Edits to a minibinder against a Rhodomicrobium neutral zinc metallopeptidase

The starting design is an 89-residue minibinder that lays its first helix across a neutral zinc metallopeptidase from Rhodomicrobium, with two more helices and a short strand and loop adding contacts on either side. All structures and binding changes described here are computed, not measured.

Target sequence: MHMPSGEPRTHEDFEVAARAIWRDLPEQFRAVLGDVTVEVADFADAETLQDLSIRDPYELLGLYHGVGLPSKSVSDPMCLPDRIFLYRIPILNYARENREPVRGVIHHVLIHEIGHHFGFSDADMDEIESGG

Starting binder sequence: GDEEIKRLLRLAARLFFRFVDELNGDDDDGASRKYKLKYDERELREVMTKVLGLMEKFLEKNGYPPEFIRKVITKAYELLQLLIDLLLQ

A model of the two together, with the target as the first chain:
């Protein structure tokens, strides 16, 4: 009987890995993100690829999809959970081509998408970046 | 008190990821995204130093007391160390 691989392969493997990575995030960081769900798909759908002007579906490994930038407004009418998509086949392909552990690629894709979304500018950031 | 510190720590983390994103050379003007999966610890520490300096100047400009600024910067340093560790995994 082949022992289970340490490498994620299936949708379920990716979901388990994502949950473990999420659990291990620093609390201060998780608190800012609020409710986020992680979803796994084999590829981004055609609409998503078109919206991002991506021609090769293998180039999109994940996507943070949220209502918008973090807001100080308490009257935000849509409080739907943010969603992070992991694209399984592109991730597996990237890991193979770059000889990287699949779990490591999942980790970095998650952090990359969160960081990209988290780094959107607002008034305070604009002031700080300009050197005041 | 604690809520203002939390807000300022979130701001430090947001700045940090903004500058980390710039290290990636992430240019979404085309059909591809660049995924930088391995970071240089030196570069990340340089980003941390830049963020902490900018935060200190921001807090001084906005009239926060020096003791409060020192507290925020100390806590921001601790948080950014954790984020660097996360990125280096």
């Amino acid at each position: 009987m082949h022992m289970p691989s340490g490498e994620p392969r299936t949708h379920e493997d990716f979901e388990v890995a994502a949950r473990a990575i999420w659990r291990d995030l620093p609390e201060q960081f998780r608190a800012v993100l609020g409710d986020v769900t992680v979803e796994v798909a084999d590829f981004a759908d055609a609409e998503t690829l078109q919206d991002l002007s991506i021609r090769d579906p293998y180039e999109l490994l994940g996507l943070y999809h949220g209502v918008g930038l973090p807001s100080k407004s308490v009257s935000d009418p849509m409080c739907l959970p943010d969603r992070i998509f992991l694209y399984r086949i592109p991730i597996l392909n990237y890991a193979r081509e770059n000889r990287e552990p699949v779990r490591g690629v999942i980790h970095h894709v998650l952090i990359h998408e969160i960081g990209h979304h988290f780094g959107f500018s607002d008034a305070d950031m604009d002031e700080i970046e300009s050197g005041g | 008190g604690d809520e203002e510190i939390k807000r300022l720590l979130r701001l430090a983390a947001r700045l940090f990821f903004r500058f980390v994103d710039e290290l990636n050379g992430d240019d979404d003007d085309g059909a591809s995204r660049k995924y930088k999966l391995k970071y240089d610890e030196r570069e990340l520490r340089e980003v941390m130093t830049k963020v902490l300096g900018l935060m200190e100047k921001f807090l001084e400009k906005n009239g926060y007391p020096p003791e409060f600024i020192r507290k925020v910067i100390t806590k921001a340093y601790e948080l950014l160390q954790l984020l660097i560790d996360l990125l280096l995994q």

Each trial is compared with the parent, the best design up to that point. Edited residues belong to the binder, and the residues they contact belong to the target.

Trial 1 changes Arg14 to Leu. This first-helix arginine lies against Phe118 and Met125, hydrogen-bonds to the Phe118 and Phe120 backbone, and forms a salt bridge with Asp122. The edited binder is predicted to bind less readily, and the parent stays. Leucine keeps the nonpolar contacts, so the lost charge and hydrogen bonds probably explain the decline.

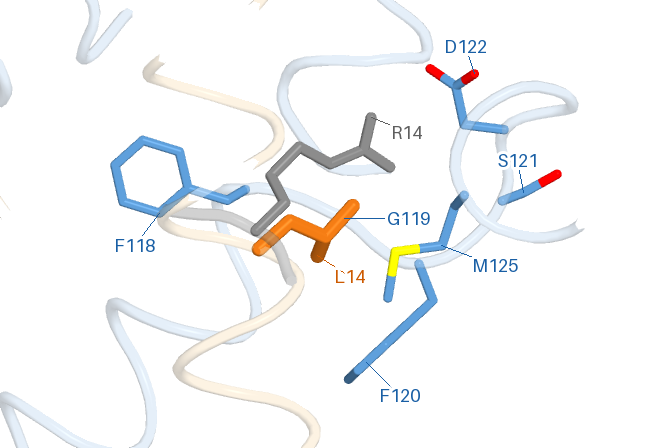
Arg14 to Leu near target Phe118, Phe120, Asp122 and Met125, with the old side chain gray, the new one orange and target residues blue. Here and below, any dashes link polar atoms that lie close in one sampled model; the discussion ignores those that don't recur across predictions.

Trial 2 changes Arg7 to Tyr, replacing a first-helix residue that pairs with Asp124. Following the edit, modelled binding is essentially unchanged, and the edit is not kept. Tyrosine makes no lasting contact, suggesting that this salt bridge contributes little.

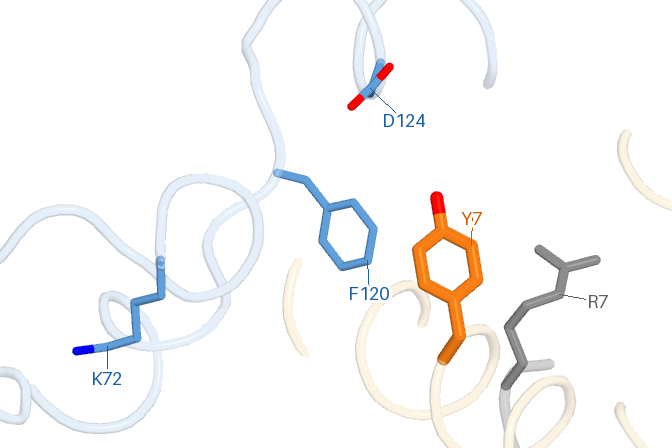
Arg7 to Tyr, with target Lys72, Phe120 and Asp124.

Trial 3 combines Asn62 to Thr in the second helix with Leu79 to Val in the third. Asn62 grazes Glu127, and Leu79 rests on Gln28. The predicted effect is unfavorable, and both are dropped. Neither new residue holds a contact. Valine may be too short to reach, although the two edits cannot be separated.

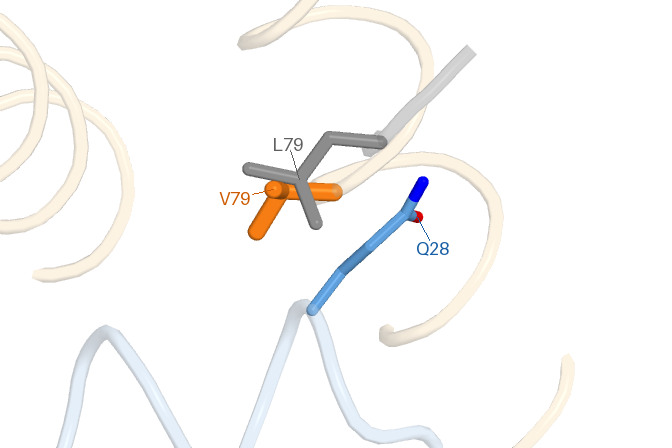
Leu79 to Val, with target Gln28.

Trial 4 changes Met55 to Gln and Leu87 to Pro. Met55, in the second helix, brushes Ile128, while Leu87, late in the third, brushes His108 and Ile111. These edits would probably compromise binding, and the parent stands. The variant cannot be placed reliably on the target, so its contacts are unknown. Proline may disrupt the helix, or glutamine may weaken the binder's own packing.

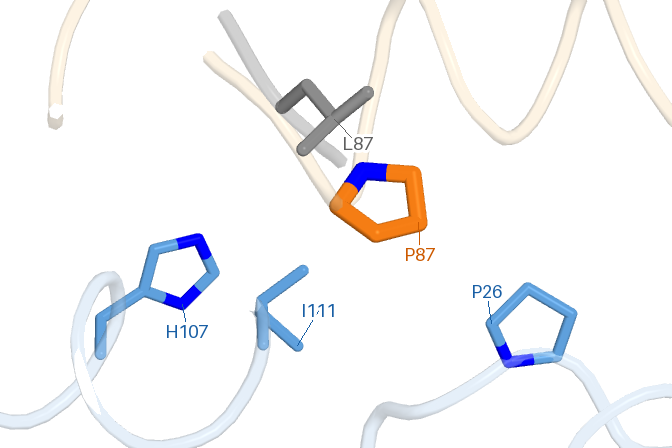
Leu87 to Pro, with the variant laid onto the earlier pose beside target Pro26, His107 and Ile111.

Trial 5 changes Arg10 to Gln and Arg14 to Tyr. Arg10, also in the first helix, touches Val32, and Arg14 has the contacts given above. The binder is expected to bind less readily, and neither edit is kept. Gln10 adds contacts with Leu69, Phe118 and the Val32 backbone. Tyr14, like leucine, keeps the packing without the salt bridge, making it the likelier cause.

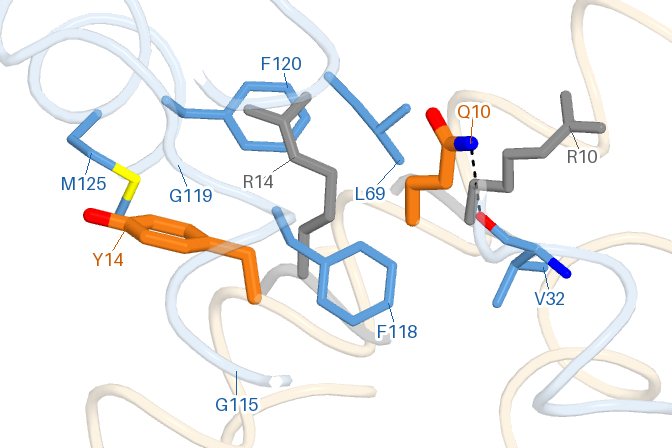
Arg10 to Gln and Arg14 to Tyr, with target Val32, Leu69, Phe118, Phe120 and Met125.

Trial 6 pairs Ala31 to Leu with Leu87 to Ile. Ala31, in the strand, only just reaches Ile54, and Leu87 lightly touches His108 and Ile111. With both edits, predicted binding is about the same, and the parent is retained. Leu31 settles against Ile54 and Ile87 grazes Ile111, but the binder's Phe17 leaves Phe29, possibly offsetting any gain.

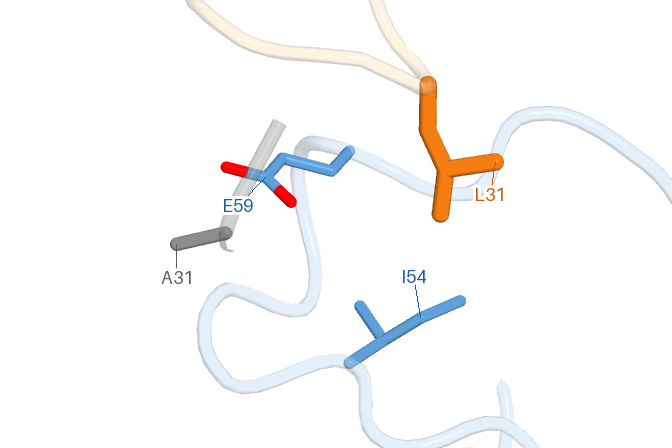
Ala31 to Leu, with the old binder laid onto the new pose beside target Ile54 and Glu59.

Trial 7 changes Leu82 to Ile, at a third-helix position resting on Pro26. The computed effect is about neutral, and the edit is set aside. Isoleucine touches both Pro26 and Gln28, and this surface apparently accepts either isomer.

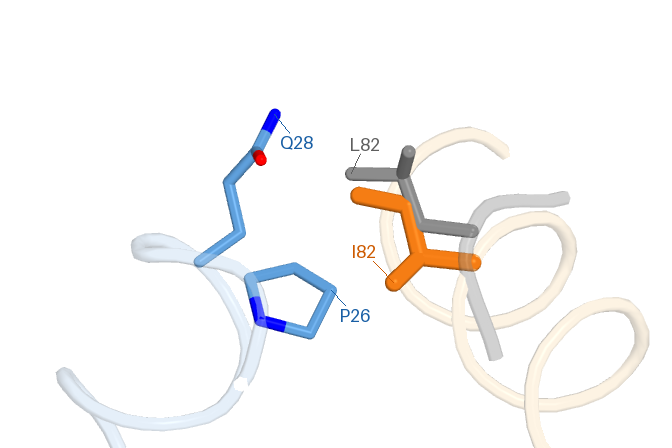
Leu82 to Ile, with target Pro26 and Gln28.

Trial 8 changes Glu22 to Arg and Ser32 to Thr. Glu22, in the first helix, has no stable contact, and Ser32, in the strand, skims Glu59. Binding would probably be improved, and this variant becomes the parent. Arg22 forms a salt bridge with Glu129, a charge reversal that suits this acidic helix. Thr32 pairs backbone to backbone with Leu61 and Gly62, contacts Val109, and hydrogen-bonds to His112 and Glu113. The binder also shifts, with Arg14 leaving Asp122 and moving its hydrogen bonding to the Gly119 backbone. Either edit, or both, could account for the gain.

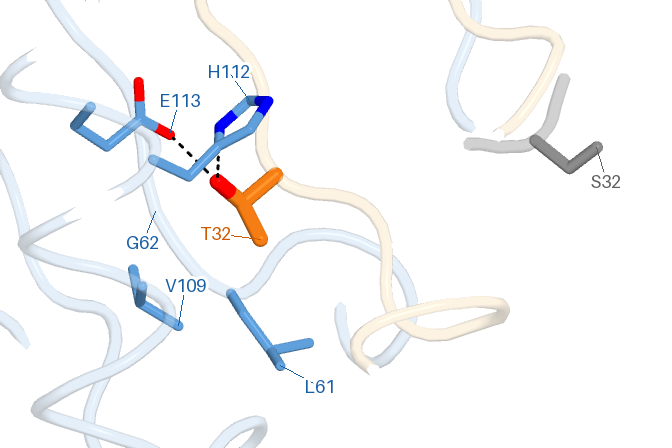
Ser32 to Thr, with the old binder laid onto the new pose beside target Leu61, Gly62, Val109, His112 and Glu113.

Trial 9 changes Lys34 to Val and Phe58 to Tyr. Lys34, in the loop after the strand, shares a backbone hydrogen bond with Glu59 and touches Leu61 and Tyr94. Phe58, in the second helix, covers Ile128. The variant is predicted to bind less readily and is discarded. Both positions keep their contacts and so explain little, although the binder's Lys38 loses a salt bridge with Glu100.

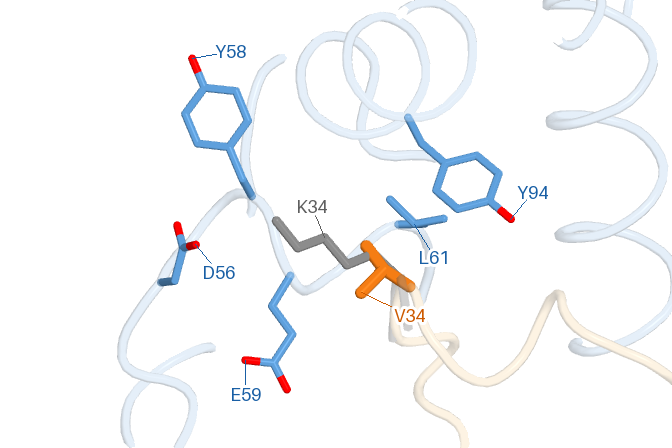
Lys34 to Val, with target Glu59, Leu61 and Tyr94.

Trial 10 combines Arg14 to Tyr with Lys61 to Arg. Arg14 now lies along Phe118, Gly119, Phe120 and Met125, while Lys61, in the second helix, hydrogen-bonds to the Gly131 and Gly132 backbone. Following these edits, modelled binding is severely impaired, and the parent stays. Tyr14 keeps the packing and bonds to the Phe120 backbone, while Arg61 holds only Gly131. The binder's Arg18 loses its salt bridges with Asp126 and Glu129, so tyrosine may be unsettling its neighbor, though Arg61 could contribute.

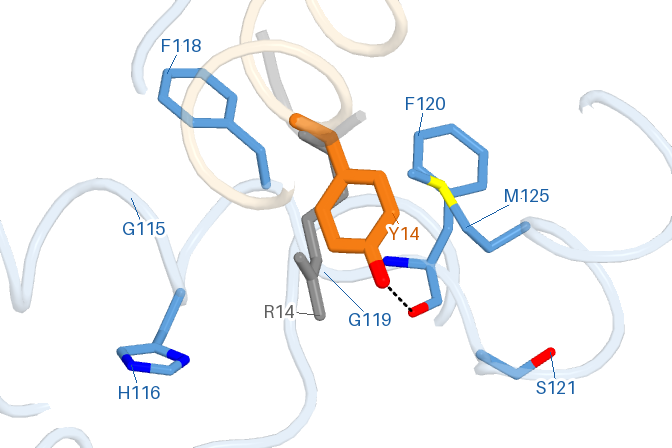
Arg14 to Tyr, with target Phe118, Gly119, Phe120 and Met125.

Trial 11 changes Phe17 to Tyr and Leu82 to Ile. Phe17, in the first helix, sits against Ile111 and Gly115, and Leu82 against Pro26 and Gln28. The predicted effect is favorable, and both edits enter the parent. Tyr17 keeps the ring contacts, adds His112 and Phe118, and hydrogen-bonds to the Ile111 backbone, presumably through its hydroxyl. Ile82 touches the same residues as leucine and was neutral alone in an earlier parent, so Tyr17 is the likelier source of the gain.

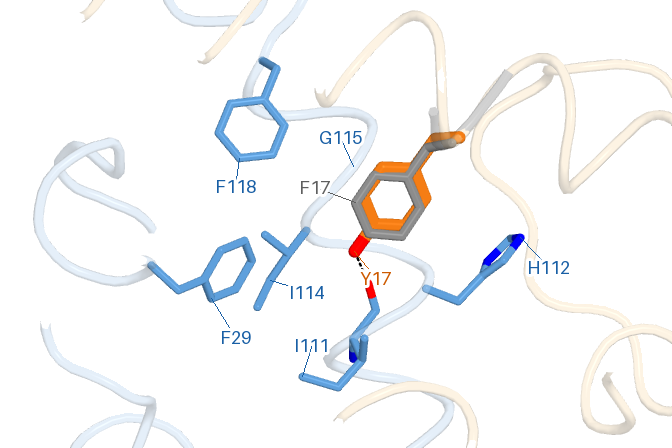
Phe17 to Tyr, with target Ile111, His112, Gly115 and Phe118.

Trial 12 changes Arg14 to Tyr and Tyr17 back to Phe. Arg14 bonds to the Gly119 backbone and Tyr17 to that of Ile111. Binding would probably be heavily compromised, and both edits are rejected. Phe17 loses the hydrogen bond and touches only Ile111 and Gly115. Tyr14 again bonds to Phe120, and the binder's Arg18 again loses salt bridges, here with Asp122 and Asp126. Both edits plausibly contribute.

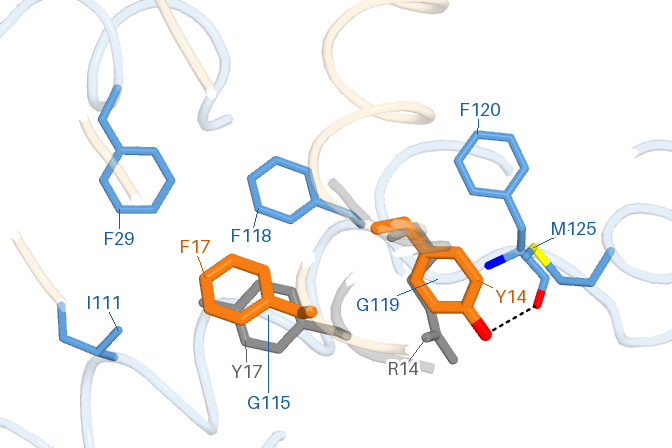
Arg14 to Tyr and Tyr17 to Phe, with target Ile111, Gly115, Phe118, Gly119, Phe120 and Met125.

Trial 13 changes Leu83 to Ile, where the third helix meets Phe29. The binder is now expected to bind more readily, and the edit is carried forward. Isoleucine still meets Phe29, and the binder's Leu15 gains a contact with Glu129. A subtly better fit is possible, but the contacts offer no clear explanation.

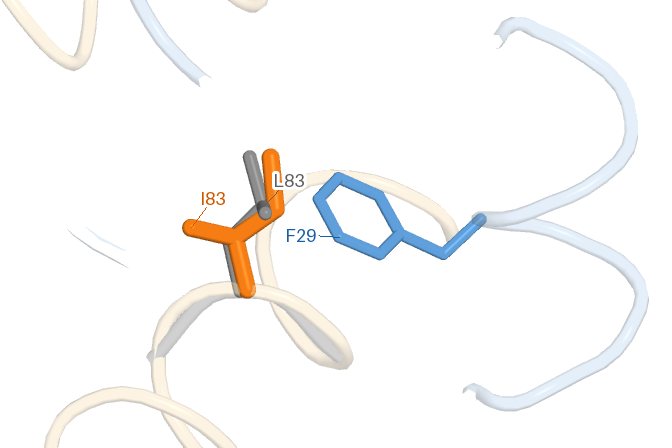
Leu83 to Ile, with target Phe29.

Trial 14 changes Leu11 to Met and Asp21 to Tyr, both in the first helix. Leu11 touches Phe120 and Ile128, and Asp21 hydrogen-bonds to His112. After these edits, computed binding is much as before, and the parent stands. Met11 keeps the same partners, while Tyr21 lies against His112 and His116 and hydrogen-bonds to both. The binder's Thr32 loses its own bond to His112, so gains and losses may cancel.

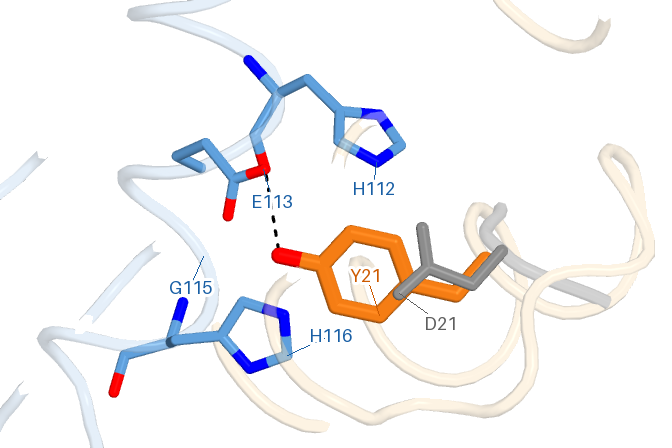
Asp21 to Tyr, with target His112, Glu113 and His116.

Trial 15 changes Arg10 to Tyr and Glu78 to Ser. Arg10 now bonds to the Val32 backbone and touches Val32, Leu69 and Phe118. Glu78, in the third helix, grazes Gln28. The predicted effect is strongly unfavorable, and both are dropped. Tyr10 adds Pro70 but loses the hydrogen bond, and Ser78 has no lasting contact. The binder's Leu9, Arg14 and Leu15 each lose a contact, hinting that the ring disturbs the first helix, though its effect is not isolated.

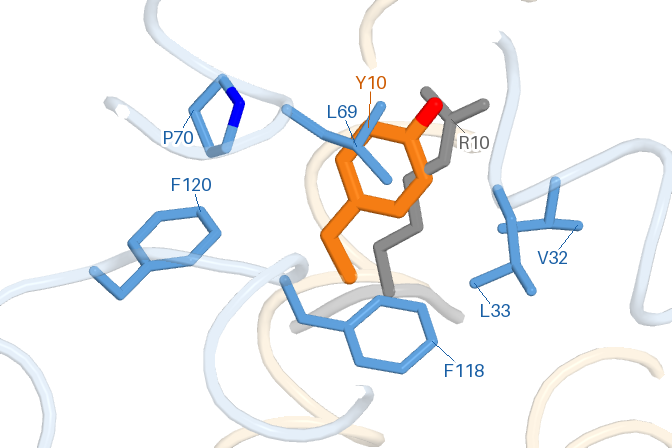
Arg10 to Tyr, with target Val32, Leu69, Pro70 and Phe118.

Trial 16 changes Ala13 to Ile and Leu79 to Tyr. Ala13, in the first helix, faces Phe118, and Leu79 touches Phe29 and Val32. Binding would probably be greatly weakened, and the parent is retained. The larger residues keep those partners and Tyr79 adds Gln28, but the binder's Leu9 and Arg10 lose their packing against Val32. Extra bulk at either position may wedge the surfaces apart.

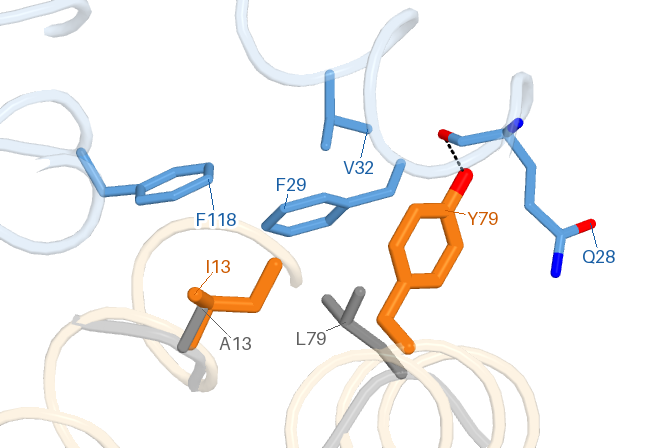
Ala13 to Ile and Leu79 to Tyr, with target Gln28, Phe29, Val32 and Phe118.

Trial 17 changes Leu9 to Trp and Leu15 to Met, both in the first helix. Leu9 touches Val32, and Leu15 touches Met125 and Glu129. The binder is predicted to bind less readily, and neither edit is kept. Trp9 gains no new partner, Met15 trades Glu129 for Ile128, and the binder's Arg10 no longer rests on Val32. Crowding there is one possible cause.

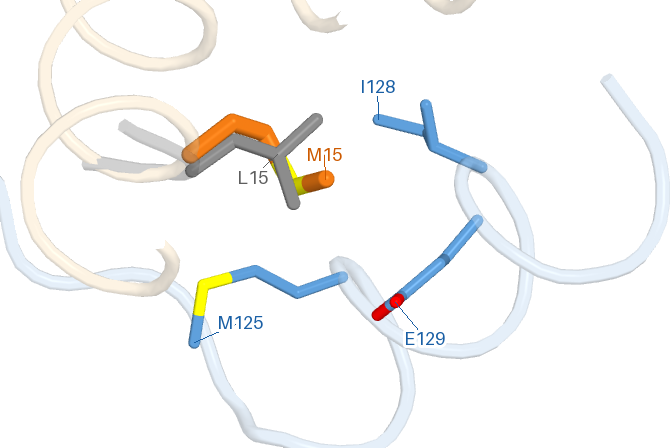
Leu15 to Met, with target Met125, Ile128 and Glu129.

The best design overall comes from trial 13 and carries Phe17 to Tyr, Glu22 to Arg, Ser32 to Thr, Leu82 to Ile and Leu83 to Ile. It is predicted to bind far better than the starting design, and its interface is modelled with confidence.

Final binder sequence: GDEEIKRLLRLAARLFYRFVDRLNGDDDDGATRKYKLKYDERELREVMTKVLGLMEKFLEKNGYPPEFIRKVITKAYELLQIIIDLLLQ

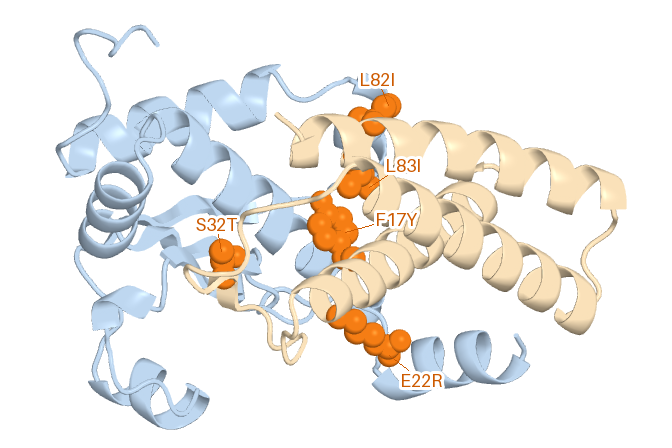
The final complex, with the target pale blue, the binder pale orange and side chains that differ from the start as orange spheres.

Against this target, the predictions favor a first helix rich in arginine. Binder Arg18 and Arg22 face the acidic stretch formed by target Asp122, Asp126 and Glu129, while Arg10 and Arg14 combine nonpolar packing around target Phe118 with hydrogen bonds to the target backbone. They also favor tyrosine at binder position 17, bonded to the Ile111 backbone, and a strand with threonine at 32 that pairs with target Leu61 and Gly62 and reaches His112 and Glu113. The target surface around Pro26, Phe29 and Val32 appears to suit medium-sized aliphatic side chains, with leucine at binder positions 79 and 86, isoleucine at 83 and either at 82.

The clearest change to avoid is replacing binder Arg14 with leucine or tyrosine, since every such variant has poorer predicted binding. On weaker evidence from paired edits, the predictions also disfavor bulkier residues at binder positions 9, 10 and 13, valine or tyrosine at 79, and proline at 87.